Fitting a nanobody to the helical face of a RelE/ParE toxin

A binder for this site had to cover hydrophobic and charged side chains lying close together. Burying leucine or tryptophan is generally favorable, but burying a carboxylate costs it its water, and something must compensate. The target was a type II toxin-antitoxin system RelE/ParE family toxin from Pseudomonadota, and the binder was a nanobody. All complexes described here were computer models, and all binding outcomes were predictions drawn from them rather than measurements.

Target sequence: MPNLTFTERAQADMLQAWLYIADENLAAADGVLAAIERDAGALLLQPLMGRTRPELGRLVRSWPTSTPYILYYVSEKAGITVLRVLHHARDVRLASFDQ

Starting nanobody: QVQLVESGGGLVQPGGSLRLSCAASGSTSGMSVRGWYRQAPGKQRELVAHITREGETNYADSVKGRFTISRDNAKNTVYLQMNSLKPEDTAVYYCNERDLLRLLDSGGNEDEYQSWGQGTQVTVSS

Backbone model:
């Protein structure tokens, strides 16, 4: 069975996204996290569909979710590992993508 | 499951101060957020402030500069220091714990990822 894993950094990214949205709308903040997880789960069925991003790291791919956030992940035999979850407007060159 | 107990409410004059406490029993995760909400009679419950385990804070605009949320992880307790109180701060104040890891696992079932305290009354009156 393929696995979906969020790194500690990806989890921290999701907490930051939640905090940012929850200022205005708590239900919307919960919904964004649920949508990110659902979209990551769907990606697990076809993990090579994300755009390759070799400039961010070896084997890194990106996938836009149905939210303003983009998944940055690697695909492995056991499934996918989400390295970062970042807002589409963020300058990703300043972020770490190391496993 | 986390159980939350608020304390520290009371009656104060405008301009006064109170400190609320929210003690938790049970385990909390690294992706948990604890917050204070308030509800005046006949009104909807509104966010006052919240704090992460790492100490990152957010405040409603109406309380910025007057209220300070803090956390003592050793006691598993969150505090709300309320200064310069105004009559419009009168409400029942509720503590909430939201476990965002449980949210990811629960499929969005609110009862599985959050808990509410019983509330403590704050009354600001001359």
């Amino acid at each position: 069975m393929p696995n979906l894993t969020f790194t500690e950094r990806a989890q921290a990214d999701m907490l930051q996204a939640w905090l940012y949205i929850a200022d205005e709308n708590l239900a919307a903040a919960d919904g964004v996290l649920a949508a990110i997880e659902r979209d990551a789960g769907a990606l697990l069925l076809q993990p090579l569909m994300g755009r390759t991003r070799p400039e961010l790291g070896r084997l890194v791919r990106s996938w836009p979710t149905s939210t303003p956030y983009i998944l940055y992940y690697v695909s492995e035999k056991a499934g996918i590992t989400v390295l970062r979850v970042l807002h589409h407007a963020r300058d990703v060159r300043l972020a770490s993508f190391d496993q | 499951q986390v159980q939350l107990v608020e304390s520290g409410g009371g009656l104060v004059q405008p301009g006064g101060s109170l400190r609320l406490s929210c003690a938790a029993s049970g385990s909390t995760s690294g992706m948990s957020v604890r917050g204070w909400y308030r509800q005046a009679p006949g009104k909807q419950r509104e966010l006052v402030a919240h704090i992460t385990r790492e100490g990152e804070t957010n405040y409603a605009d109406s309380v910025k500069g007057r209220f300070t949320i803090s956390r003592d992880n050793a006691k598993n307790t969150v505090y709300l220091q309320m200064n310069s109180l105004k009559p419009e701060d009168t409400a029942v104040y509720y503590c909430n714990e939201r476990d965002l890891l449980r949210l990811l696992d629960s499929g969005g079932n609110e009862d599985e990822y959050q808990s509410w305290g019983q509330g403590t009354q704050v009354t600001v009156s001359s």

Numbering runs sequentially along each chain, without an antibody scheme. At the start, the binder's CDR1 lay against target Q11, W18 and L19, its CDR2 reached from L15 to D23, and its CDR3 spanned M14 to E37. Each design was made from, and compared with, the parent, meaning the best sequence up to that point.

The first design changed R to Y at position 98 in CDR3. The arginine had rested on target W18 and formed a salt bridge with target D30. With this mutation, predicted binding got worse. No reliable pose emerged, but tyrosine lacks a positive charge, so the likely cost was the salt bridge.

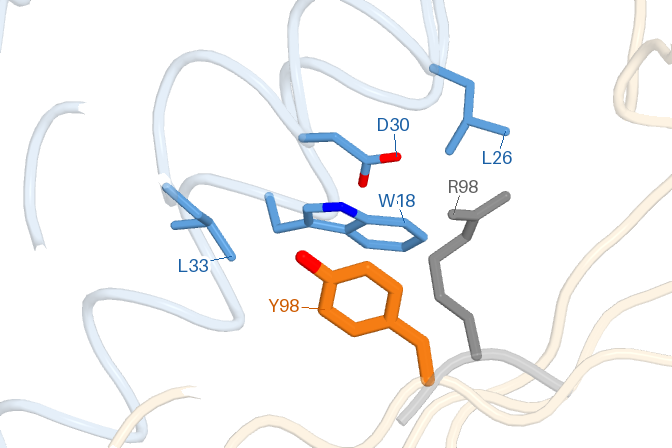
R to Y at binder position 98 near target W18, L26, D30 and L33, with the old side chain gray, the new one orange and target residues blue. Each close-up shows one of several predicted models, with close polar atoms joined by dashes; the discussion ignores those that don't recur across predictions.

The next design changed R to L at position 98, replacing the same partner of W18 and D30. It was predicted to engage the target less tightly than the parent, and its placement was uncertain. Neither an aromatic nor an aliphatic group seemed to substitute for the charge, and R98 stayed.

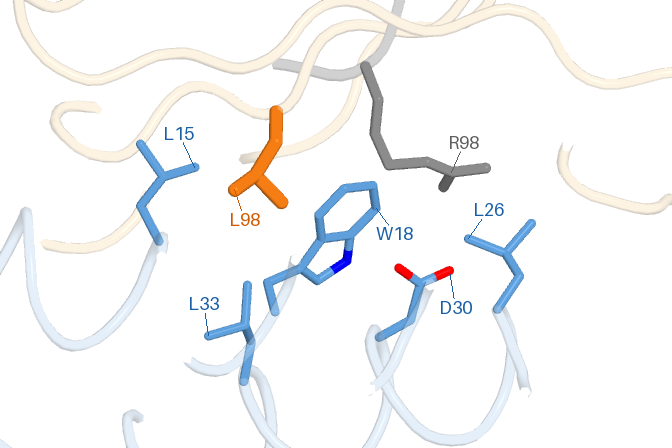
R to L at position 98, with target L15, W18, L26, D30 and L33.

Another CDR3 mutation was L to W at position 100, where leucine had touched target L15, W18 and L33. The variant behaved in the model as an improved binder and became the parent. W100 met W18, D30 and L33, probably filling that surface more fully with its broad ring. The loop's contacts also shifted: binder L103 traded target D30 for E37, L104 traded L33 for F6, and E110 reached A34.

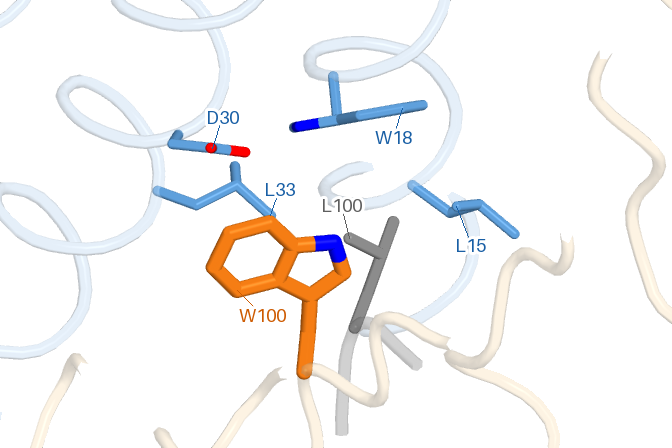
L to W at position 100, with target L15, W18, D30 and L33.

M to S at position 31 in CDR1 came with T to F at position 52 in CDR2. The methionine had touched target Q11 and M14, and the threonine L19. Once both were introduced, the predicted interaction weakened greatly, with no dependable pose. Lost hydrophobic surface at 31 or crowding at 52 could have been responsible.

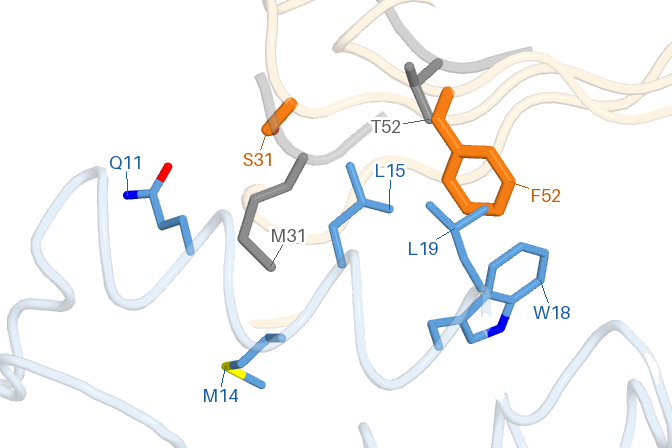
T to F at position 52 and M to S at position 31, laid onto the parent's pose, with target Q11, M14, L15, W18 and L19.

R to M at position 98 was paired with L to F at position 104. The arginine had contacted target W18 and D30, and the leucine F6, M14 and E37. The prediction was much reduced binding, and the complex could not be placed with confidence. Methionine keeps a long chain but no charge, which may have been enough to explain this, so F104 could not be judged separately.

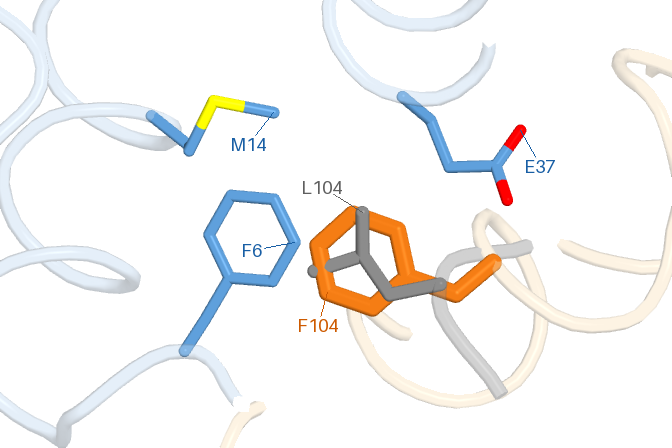
L to F at position 104, with target F6, M14 and E37.

The following design combined W to L at position 100 with D to E at position 111. The tryptophan had covered target W18, D30 and L33, while the aspartate had no lasting contact. Predicted binding got worse, and the pose was uncertain. This fitted the earlier benefit of a ring at 100, although E111 may have contributed.

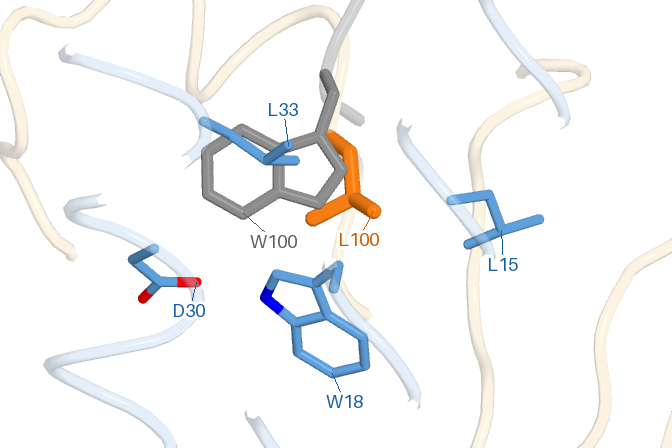
W to L at position 100, with target L15, W18, D30 and L33.

N to K at position 58 in CDR2 accompanied L to F at position 103. The asparagine had hydrogen-bonded to target D23, and the leucine had touched E37. This binder was predicted to engage the target far more tightly, and it became the parent. K58 formed a salt bridge with D23, and F103 lay across A34 and E37. Binder L101 also reached Q11, while E110 left A34. Charge pairing and broader packing were both plausible causes, and neither was tested alone.

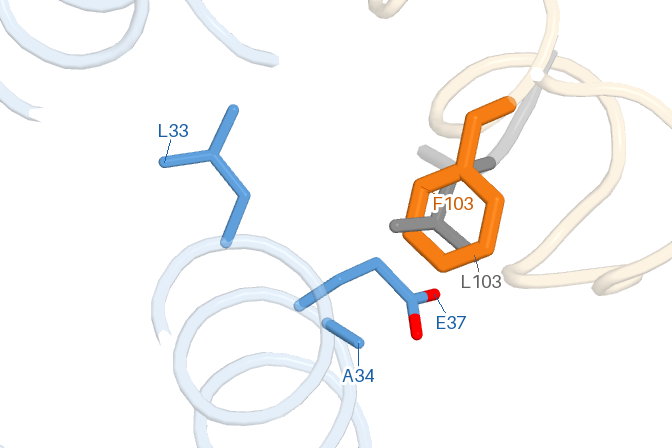
L to F at position 103, with target L33, A34 and E37.

One design carried E to K at position 56, F to S at position 103 and Y to L at position 113. The glutamate had hydrogen-bonded to target Q16, the phenylalanine had covered A34 and E37, and the tyrosine had leaned on D30. The variant behaved in the model as a severely compromised binder. K56 only grazed Q16 and L19, S103 hydrogen-bonded to E37, and L113 still touched D30. The new hydrogen bond apparently could not offset the loss of two rings and the bond to Q16.

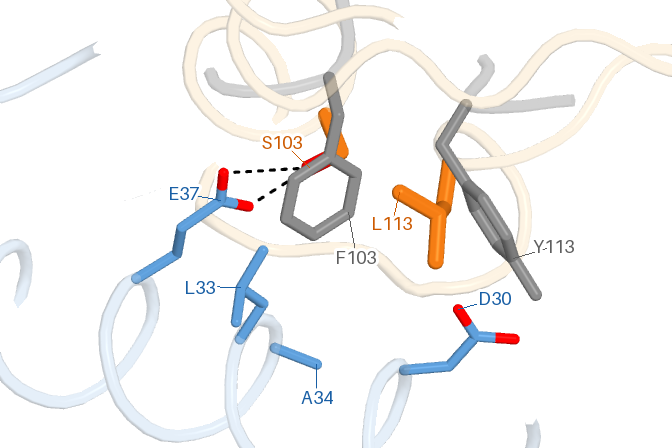
F to S at position 103 and Y to L at position 113, with target D30, L33, A34 and E37.

M to I at position 31 was then made alone, at a residue resting on target Q11. Once it was introduced, the predicted interaction weakened sharply. I31 still touched Q11, and binder W100 exchanged D30 for L15, so the contacts did not explain the size of the loss. Isoleucine branches near the backbone and may have fitted less easily than flexible methionine.

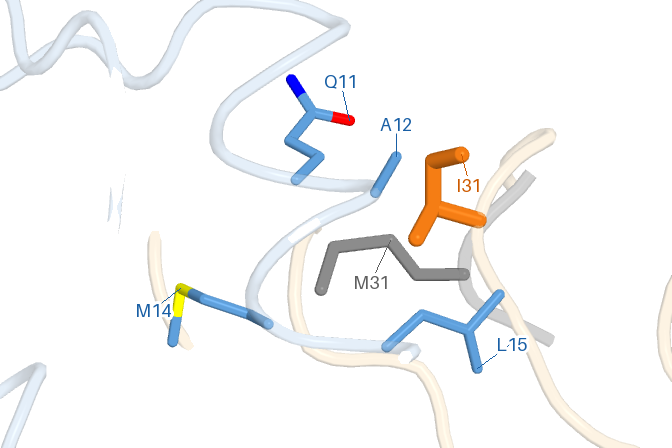
M to I at position 31, with target Q11, A12, M14 and L15.

M to I at position 31 was also combined with R to M at position 98 and L to P at position 101. M31 and L101 had both touched target Q11, and R98 had contacted W18 and D30. The predicted effect was a large drop in binding, without a trustworthy pose. Beyond the liabilities already seen at 31 and 98, proline may have constrained the CDR3 backbone.

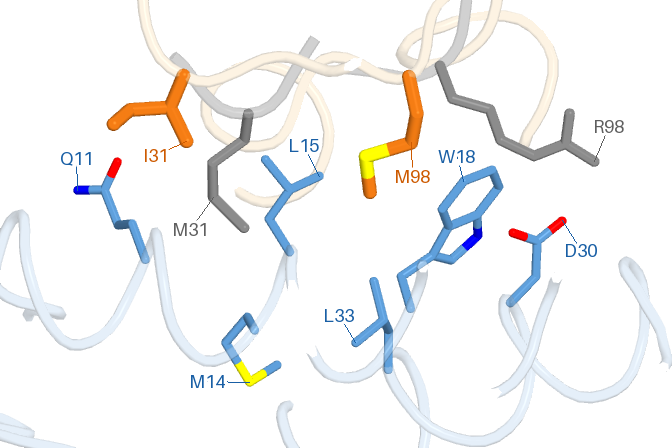
M to I at position 31 and R to M at position 98, with target Q11, M14, L15, W18, D30 and L33.

Next came R to N at position 98, L to V at position 104 and G to L at position 108. These residues had supplied, respectively, the salt bridge to target D30, packing against F6, M14 and E37, and a backbone hydrogen bond to E37. Predicted binding got much worse, and no pose was convincing. Lost charge, shorter reach and a stiffer loop were all possible causes.

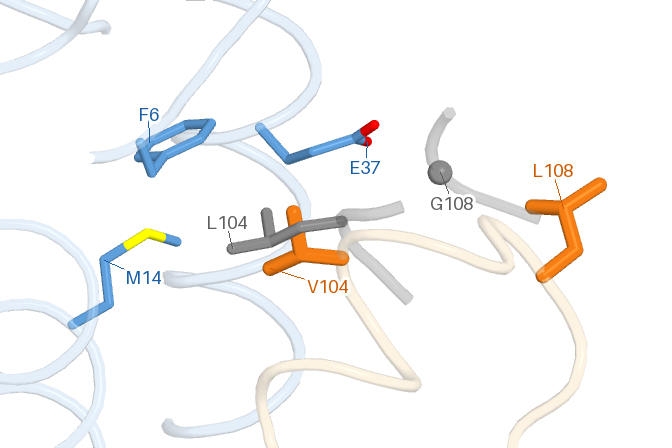
L to V at position 104 and G to L at position 108, with target F6, M14 and E37.

Another design joined M to I at position 31 with E to D at position 56, replacing the partners of target Q11 and Q16. It was predicted to engage the target far less tightly than the parent. I31 touched Q11, M14 and L15, while the shorter D56 lost the hydrogen bond and merely brushed L19. Extra neighbors at 31 did not mean a better design, and since isoleucine had been costly alone, the share due to D56 was unclear.

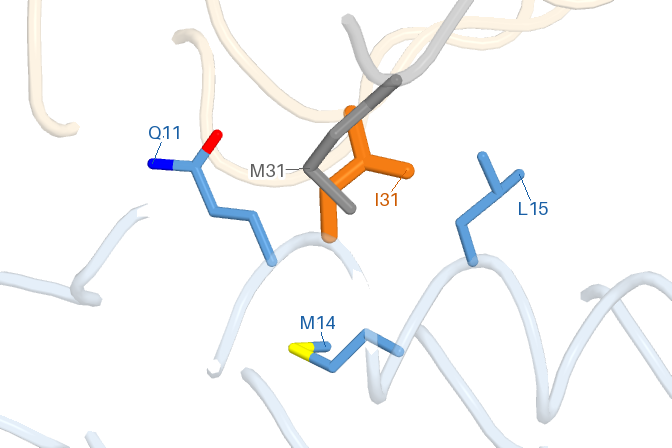
M to I at position 31, with target Q11, M14 and L15.

V to L at position 33 altered a CDR1 residue that sat against target W18. The variant behaved computationally as a much poorer binder, with no settled pose. Leucine adds only one carbon but branches farther out, which suggested little spare room beside W18.

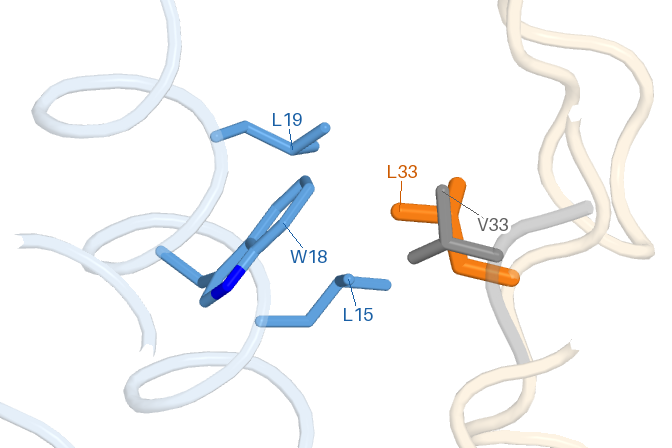
V to L at position 33, with target L15, W18 and L19.

V to H at position 33 came with R to Y at position 98 and Y to S at position 113. The valine and arginine had touched target W18, and the arginine and tyrosine D30. Once these were introduced, the predicted interaction weakened greatly and the pose became unreliable. Crowding W18 while stripping D30 of partners was a plausible explanation.

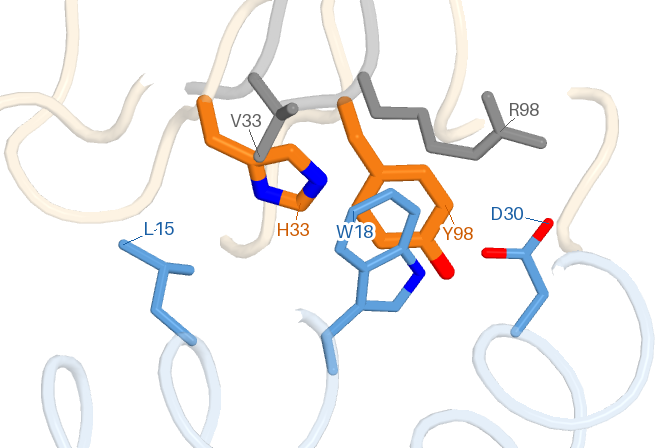
V to H at position 33 and R to Y at position 98, with target L15, W18 and D30.

A further design made G to W at position 30, W to F at position 100 and G to S at position 108. G30 had skimmed target L15, W100 had covered W18, D30 and L33, and G108 had bonded through its backbone to E37. The prediction was far weaker binding, with no secure placement. Glycine permits backbone shapes that other residues resist, so either glycine replacement may have distorted a loop.

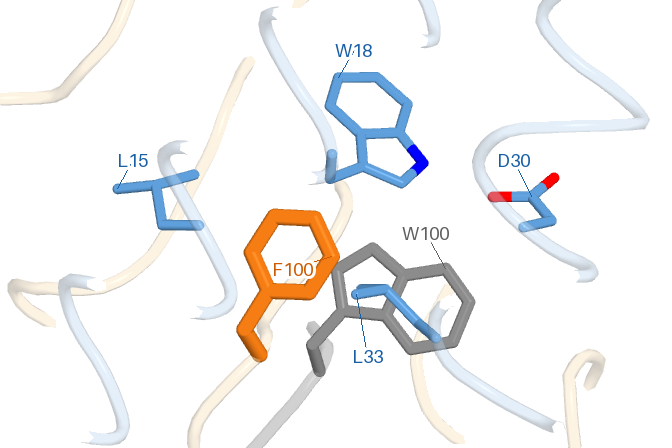
W to F at position 100, with target L15, W18, D30 and L33.

W to F at position 100 was also tried with E to Y at position 56 and L to V at position 101. W100 had met target W18, D30 and L33, E56 had bonded to Q16, and L101 had touched Q11. Predicted binding got better, and this design became the parent. F100 contacted L15, W18 and L33, Y56 lay on L19, and V101 kept Q11. Binder M31, F103 and L104 gained A12, L33 and Q11 respectively, while G108 lost its bond to E37. Better hydrophobic coverage probably helped, though no single mutation could be credited. That F100 was tolerated here pointed toward the glycine replacements in the preceding design.

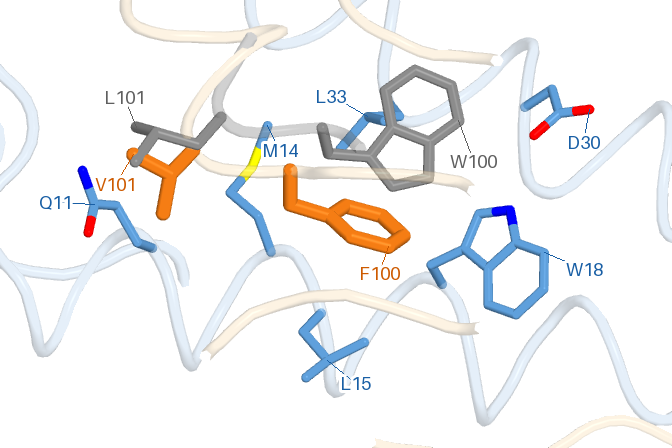
W to F at position 100 and L to V at position 101, with target Q11, M14, L15, W18, D30 and L33.

T to N at position 52 was combined with R to M at position 98 and G to A at position 108. The threonine had touched target L19, the arginine W18 and D30, and the glycine only the edge of E37. This binder was predicted to engage the target far less tightly than the parent, and its pose was unresolved. Losing the salt bridge was again a likely cause, though the other mutations could have added to it.

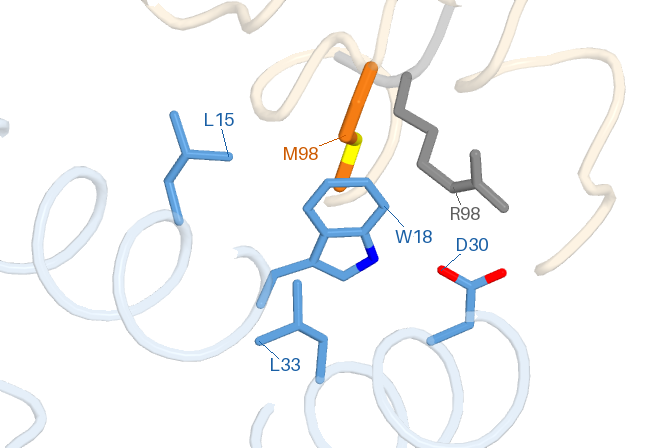
R to M at position 98, with target L15, W18, D30 and L33.

The best design overall therefore carried Y56, K58, F100, V101 and F103. Its modeled interface was confident, and it was predicted to bind far better than the starting nanobody.

Final nanobody: QVQLVESGGGLVQPGGSLRLSCAASGSTSGMSVRGWYRQAPGKQRELVAHITREGYTKYADSVKGRFTISRDNAKNTVYLQMNSLKPEDTAVYYCNERDFVRFLDSGGNEDEYQSWGQGTQVTVSS

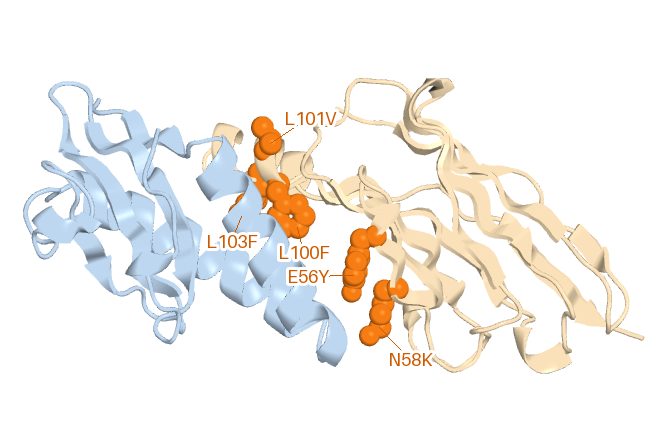
The final complex, with the target pale blue, the binder pale orange and side chains that differ from the start as orange spheres.

The predictions favored hydrophobic cover for target L15, W18, L19 and L33, with positive charges placed against the nearby aspartates. The clearest preferences, each supported by single mutations, were for binder R98 opposite D30, an aromatic ring at 100 beside W18 and L33, a compact valine at 33 against W18, and a flexible methionine at 31 against Q11. K58 at D23, F103 over L33, A34 and E37, Y56 on L19 and V101 on Q11 were favored only in combinations. Binder T52 on L19, L104 against F6 and M14, and Y113 beside D30 completed the main interface. The models argued against neutral residues at 98, enlargement at 33 and isoleucine at 31, and, less certainly, against shrinking the rings at 103 and 113 or replacing the glycines at 30 and 108.